Target, a DUF4352 domain-containing protein from Actinomycetota: MADGYSGPVRILDTNGILLTVGTVDLTPEEGGSWGGKLRVFDNTGVAGKALRVGLVIPDGPTVTAQLDPHSVDGEFAISEVFGVGPAPF

Starting binder, a nanobody numbered sequentially along its chain: QVQLVESGGGLVQPGGSLRLSCAASGSSISDYNMGWYRQAPGEQRESVASMSPVGNTKYADSVKGRFTISRDNAKNTVALQMNSLKPEDTAVYYCHAAIFEGWGPIEYWGQGTQVTVSS

Here is the predicted structure of the unmutated complex.
Amino acid sequence: MADGYSGPVRILDTNGILLTVGTVDLTPEEGGSWGGKLRVFDNTGVAGKALRVGLVIPDGPTVTAQLDPHSVDGEFAISEVFGVGPAPF
Amino acid sequence: QVQLVESGGGLVQPGGSLRLSCAASGSSISDYNMGWYRQAPGEQRESVASMSPVGNTKYADSVKGRFTISRDNAKNTVALQMNSLKPEDTAVYYCHAAIFEGWGPIEYWGQGTQVTVSS
């Protein structure tokens, strides 16, 4: 049953260059879309920025997502993840 | 398990320099977010500098341009070069390592090294 993905991820820019690593909690959404939350340390260029990225799922596909800043929780930043195209799960 | 041991603290006059070093053991630091925190008496512990596994850095505003964090994954060490030291930099400095496990980080701390900037 494809209920989503929670775990580590590598985050790439639109040119395929590694920006950082983090952890995600991704689920399917109504209407066939997918998304969730991304957590990164606050010392990254991803923290607090709205940007388009590639998410590399271990032993899985690389998918495209839009990140929007959500909150800061201690030493890390949380972004909302809005999936682009088919879900990786 | 990661164990962290700081060295290089001491007494220095204003305007001077110190280099702190943190030796890690028990695991490679290459996948860790590494950092330096400091705590002055009666103050809360504050982040001074940090470096992600991919080399992103962040500095407290009060130390930008004066302090530089670096890491050497082959030697399993992280360093803090502290230049143009001021009395307000007086604190115990702690090495910090963090890695994600699931949604939350696992963190490790050194025991600290005292830095005193005084005439």

The site was a patch of target strands, including Thr20 to Asp25, Lys37 to Phe41 and Phe76, bordered by loops carrying Leu18, Asp42 to Gly45, and Glu75. The nanobody's CDR3 lay across the strands, while its CDR2 mainly met the loops. All structures and binding outcomes here were computed rather than measured. Each step mutated the running best, initially the starting binder, and was compared with it.

The first step paired N56D in CDR2 with I99T in CDR3. The binder's Asn56 had rested against target Thr44, and Ile99 had only grazed target Phe41. Predicted binding by the variant surpassed that of the running best, and both mutations were carried forward. Asp56 and Thr99 kept the same partners, so the contacts explained neither the gain nor which mutation supplied it.

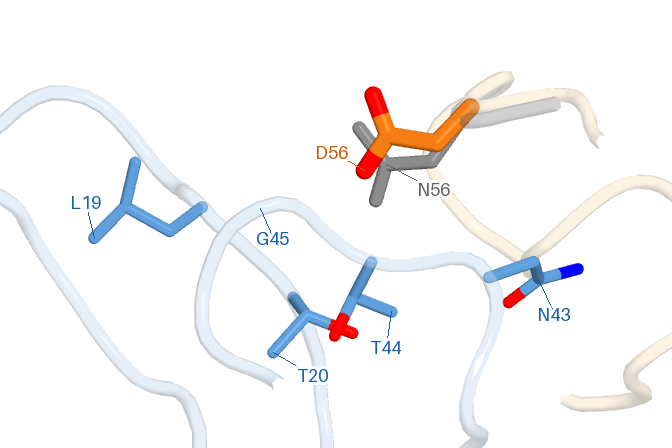
N56D beside target Asn43, Thr44 and Gly45, with the old side chain gray, the new one orange and target residues blue. Dashes in these pictures mark polar contacts in a single prediction; some don't hold up in repeat predictions, and the text doesn't count them.

The next step combined S52R in CDR2 with P105R in CDR3. Ser52 had lightly touched target Asn43 and Thr44, and Pro105 had leaned on target Phe76. The variant looked like a far worse binder in the prediction and was dropped. It could not be placed reliably on the target. Arginine may have been too large for the serine's space, or losing proline may have loosened CDR3.

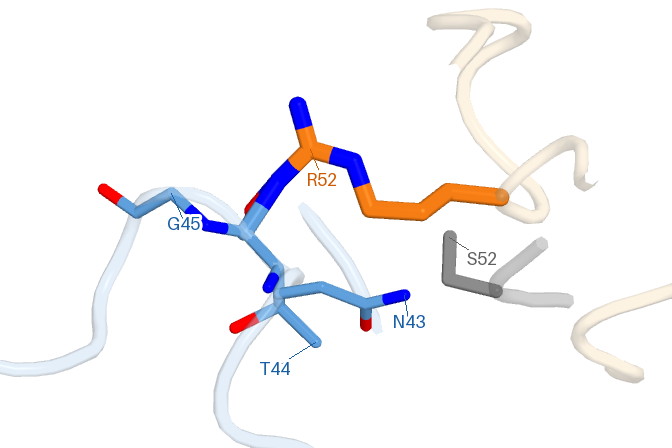
S52R beside target Asn43, Thr44 and Gly45.

D56N and P105E followed, restoring the asparagine next to target Thr44 and replacing the proline against target Phe76. The binding outlook was strongly negative, with no dependable modelled complex. Asn56 had been compatible with the starting pose, so suspicion fell more on Glu105, which put a charge by an aromatic ring and near the acidic Glu75 of the target. The pairing left that unproven.

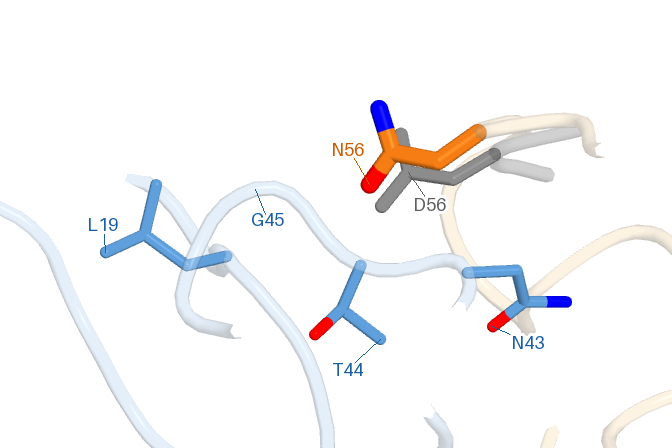
D56N beside target Asn43, Thr44 and Gly45.

S52I was then tried alone, at the serine that skimmed target Asn43 and Thr44. This binder was expected to bind much less avidly than the running best and was discarded. Its pose was uncertain, as with the arginine variant. A residue with little contact can still matter, perhaps because only a small side chain fits there.

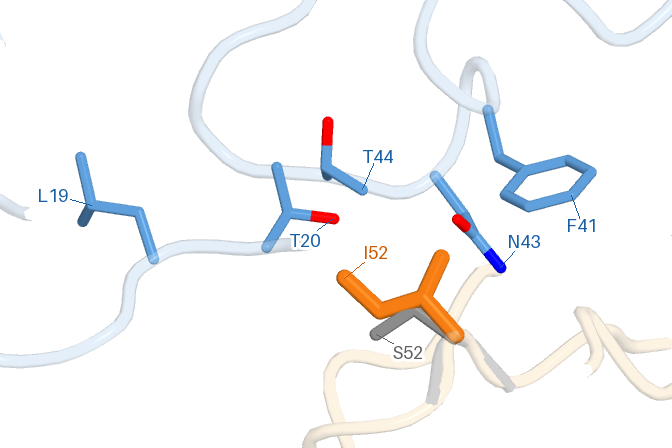
S52I laid onto the earlier design's pose, near target Phe41, Asn43 and Thr44.

The next step made two CDR2 mutations, M51I and P53V. Met51 had brushed target Asn43, and Pro53 had only slight contact with target Val21 and Phe41. The variant was predicted to bind more tightly and became the running best. Ile51 remained marginal, but Val53 settled against target Thr20 and Val21. The binder's Asp56 also traded its contact with Thr44 for a hydrogen bond to the backbone of target Gly45. A snugger nonpolar fit and a resettled loop were plausible reasons, though neither mutation was tested alone.

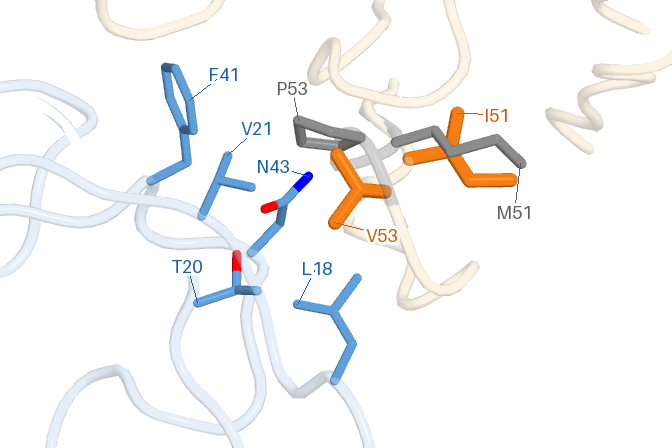
P53V and M51I near target Thr20, Val21, Phe41 and Asn43.

G102T added a side chain in CDR3, where the glycine had lain at the edge of target Gly7, Pro8 and Thr23. Computed binding trailed that of the running best, so glycine stayed. Thr102 still skimmed Gly7 and Pro8 but no longer reached Thr23. Threonine branches right next to the backbone, which may have suited this loop poorly.

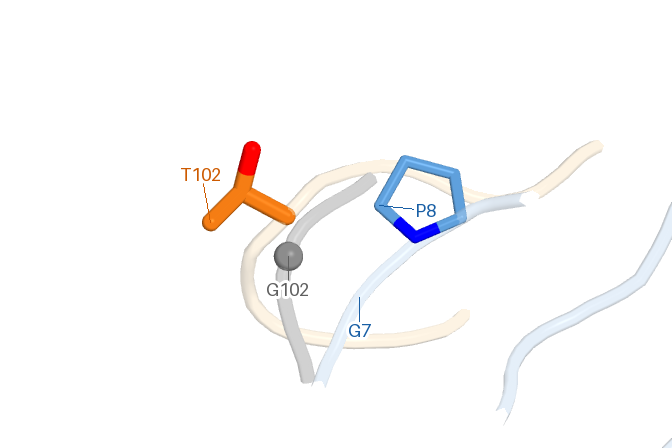
G102T beside target Gly7 and Pro8.

N33T in CDR1 came with D56F in CDR2. Asn33 had lain against target Phe41 and hydrogen-bonded to target Asn43, while Asp56 had bonded to the Gly45 backbone. The modelled variant looked like a much worse binder and was set aside. No trustworthy pose emerged. The shorter threonine might not have reached Asn43, and a phenylalanine ring cannot form the aspartate's hydrogen bond, so either could have been responsible.

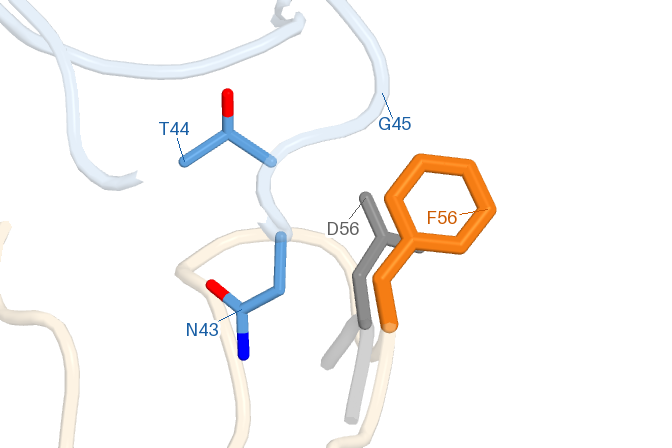
D56F beside target Asn43, Thr44 and Gly45.

S52L and F100L came next. Ser52 had sat lightly by target Asn43 and Thr44, whereas Phe100 in CDR3 had nestled among target Gly22, Thr23, Arg39, Val40, Phe41 and Phe76. The predicted effect on binding was sharply negative, and the variant found no convincing placement. Leucine was another bulky substitute at 52, and at 100 it lacked the flat ring that had spanned the strands. Their separate costs were unknown.

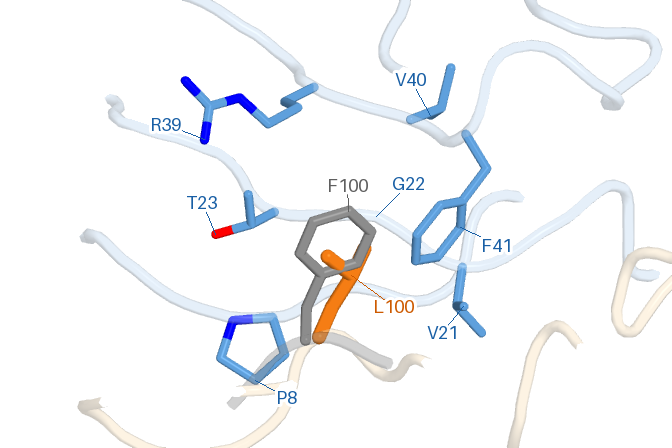
F100L laid onto the earlier design's pose, among target Gly22, Thr23, Arg39, Val40 and Phe41.

F100N changed only the phenylalanine in that cradle of target strands. The binder was expected to bind far less avidly, so Phe100 was retained. The complex could not be modelled with confidence. A small polar amide probably could not replace a broad nonpolar ring beside target Phe41 and Phe76.

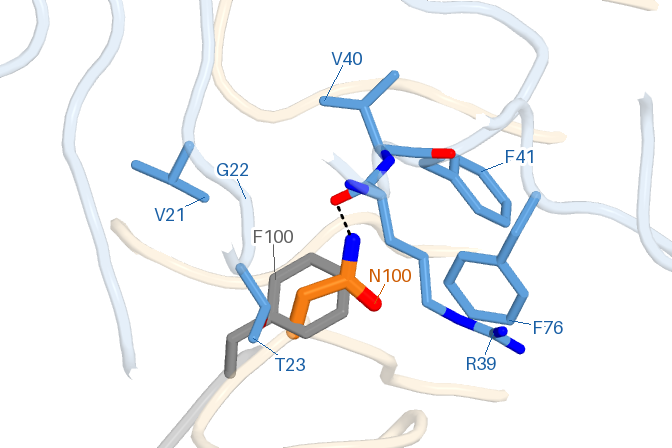
F100N among target Gly22, Thr23, Arg39, Val40, Phe41 and Phe76.

The next step joined S50N and V53D in CDR2. Ser50 had hydrogen-bonded to target Asn43, and Val53 had pressed against target Thr20 and Val21. The variant was predicted to bind much more loosely and was not kept. With the pose unresolved, one possible cause was the cost of stripping water from an aspartate beside Val21, though Asn50 could also have contributed.

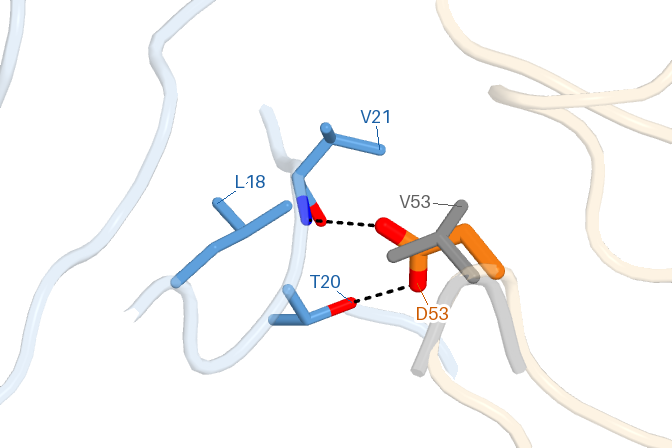
V53D beside target Leu18, Thr20 and Val21.

S50H was paired with E101Q, replacing the serine bonded to target Asn43 and a CDR3 glutamate that grazed target Pro8. Predicted binding fell far behind that of the running best, which stood. His50 merely brushed Asn43, and Gln101 had no consistent partner. Giving up a hydrogen bond for nothing in return may have hurt, but so may removing the charge at 101.

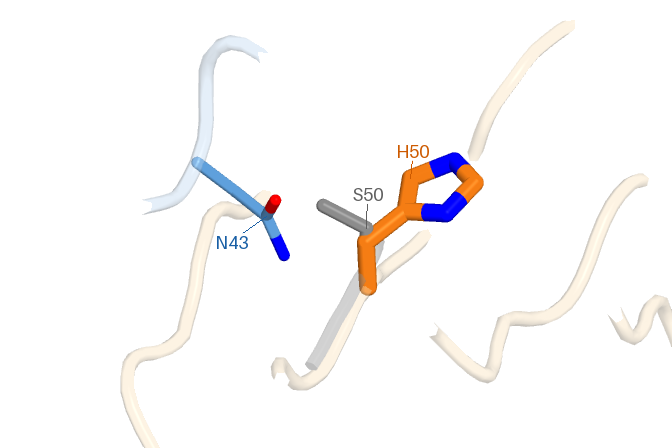
S50H beside target Asn43.

S50K, on its own, replaced the same serine and its hydrogen bond to target Asn43. The variant looked like a better binder in the prediction and became the running best. Lys50 lay along Asn43 and formed salt bridges with target Asp42 and Glu75, while the binder's Asp56 gained a backbone hydrogen bond to Asn43. Lysine's long reach and positive tip apparently suited these acidic loops, offering something serine, asparagine and histidine had not.

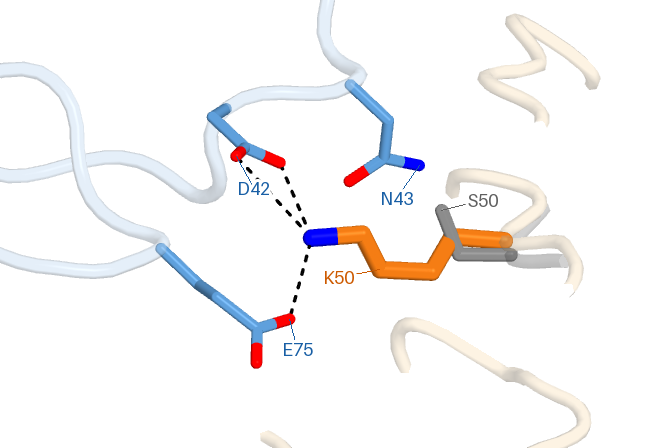
S50K with target Asp42, Asn43 and Glu75.

F100R returned to the ring lodged among target Gly22, Thr23, Arg39 to Phe41, and Phe76. The binding outlook was heavily negative, and the mutation was dropped. No credible pose was found. Size alone evidently did not replace phenylalanine, and arginine would have brought a positive charge close to the target's own Arg39.

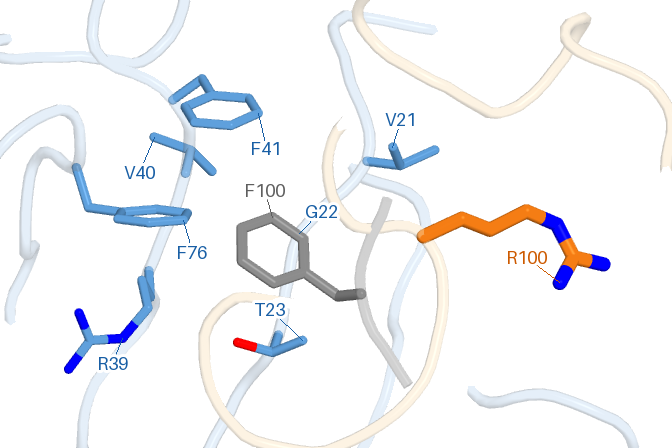
F100R among target Gly22, Thr23, Arg39, Val40, Phe41 and Phe76.

D56Q was then combined with W103F in CDR3. Asp56 had hydrogen-bonded to target Asn43 and Gly45, and Trp103 had covered target Thr23, Val24, Asp25, Lys37 and Arg39. This binder was expected to bind much less avidly and was discarded. Gln56 preserved the hydrogen bonds and added contact with Thr44, but Phe103 left the tryptophan's patch for target Ser6. That pointed to the smaller ring as the likelier cause, without isolating it.

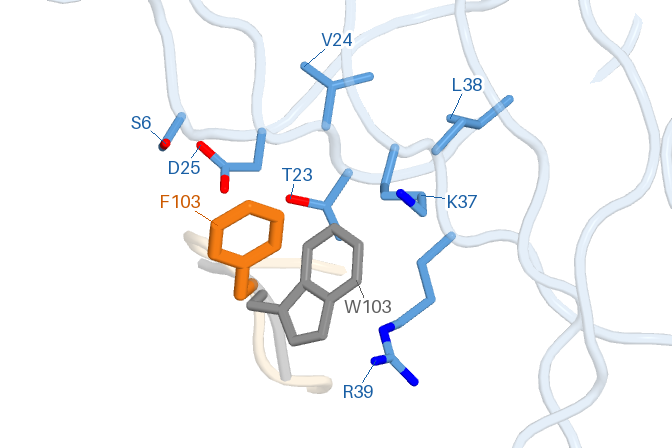
W103F with target Ser6, Thr23, Val24, Asp25, Lys37 and Arg39.

G102R replaced the glycine, which in the running best made a backbone hydrogen bond to target Thr23. The variant was predicted to bind about as tightly as the running best and was not adopted. The bond disappeared and Arg102 only skimmed target Ser6, Gly7 and Pro8, while the binder's Phe100 gained contact with target Val21. These changes may have offset each other, and a flexible side chain seemed easier to accommodate here than threonine.

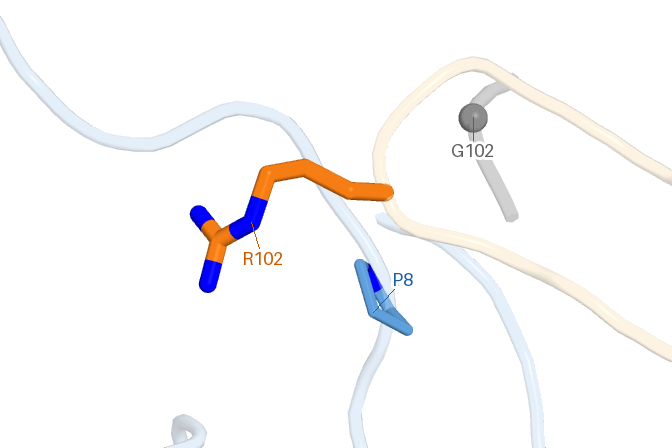
G102R near target Pro8, with the old binder laid onto the new pose.

T99R and G102Y were tried together in CDR3. Thr99 had lightly touched target Val21 and Phe41, and Gly102 had bonded through its backbone to Thr23. Computed binding trailed that of the running best, and neither mutation was kept. Arg99 just brushed Phe41, Tyr102 skimmed target Ser6 to Pro8 without the Thr23 bond, and Phe100 again reached Val21. These contacts resembled those of G102R, so they did not explain the decline.

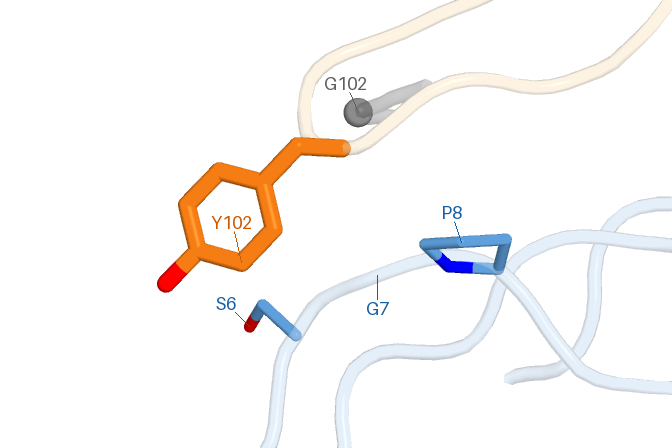
G102Y beside target Ser6, Gly7 and Pro8.

V53M and T99W enlarged the valine against target Thr20 and Val21 and the threonine at the fringe of target Val21 and Phe41. The modelled variant looked like a far worse binder and was set aside. Met53 kept Val21 but exchanged Thr20 for Leu18, while Trp99 made no more contact than threonine had. Extra bulk at either position may have disturbed the fit.

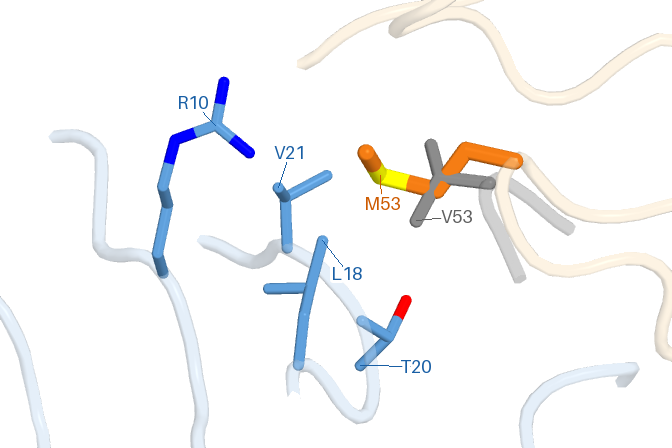
V53M near target Leu18, Thr20 and Val21.

The best design overall carried S50K, M51I, P53V, N56D and I99T. It had a confidently modelled interface and was predicted to bind far better than the starting nanobody.

Its sequence: QVQLVESGGGLVQPGGSLRLSCAASGSSISDYNMGWYRQAPGEQRESVAKISVVGDTKYADSVKGRFTISRDNAKNTVALQMNSLKPEDTAVYYCHAATFEGWGPIEYWGQGTQVTVSS

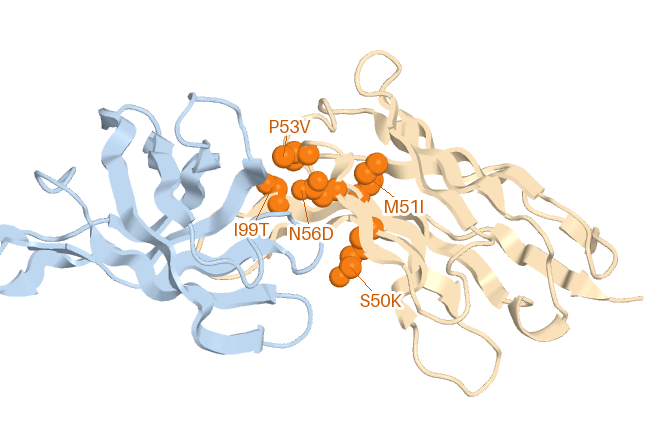
The final complex, with the target pale blue, the binder pale orange and side chains that differ from the start as orange spheres.

For this target, the predictions favored large aromatic residues over the strands: the binder's Phe100 beside target Phe41 and Phe76, and Trp103 across Thr23 to Asp25, Lys37 and Arg39. Compact nonpolar residues filled in around them, with Val53 on target Thr20 and Val21, Val54 on Leu18 and Leu19, Ala98 on Phe41, and Pro105 on Phe76.

At the target's loops, they favored positive charge and hydrogen bonding. The binder's Lys50, the only improvement traced to a single mutation, bridged Asp42 and Glu75, and Lys58 also paired with Asp42. Binder Asn33 and Asp56 bonded to the loop around Asn43, and framework Tyr37 bonded to Glu75.

The clearest things to avoid, by these predictions, were bulk at binder position 52, polar or charged replacements for Phe100, and threonine at 102, where arginine was tolerated. Shrinking Trp103, putting a charge at 105, replacing Val53 with a charged or longer residue, and enlarging Thr99 were also disfavored, though each was seen only alongside another mutation.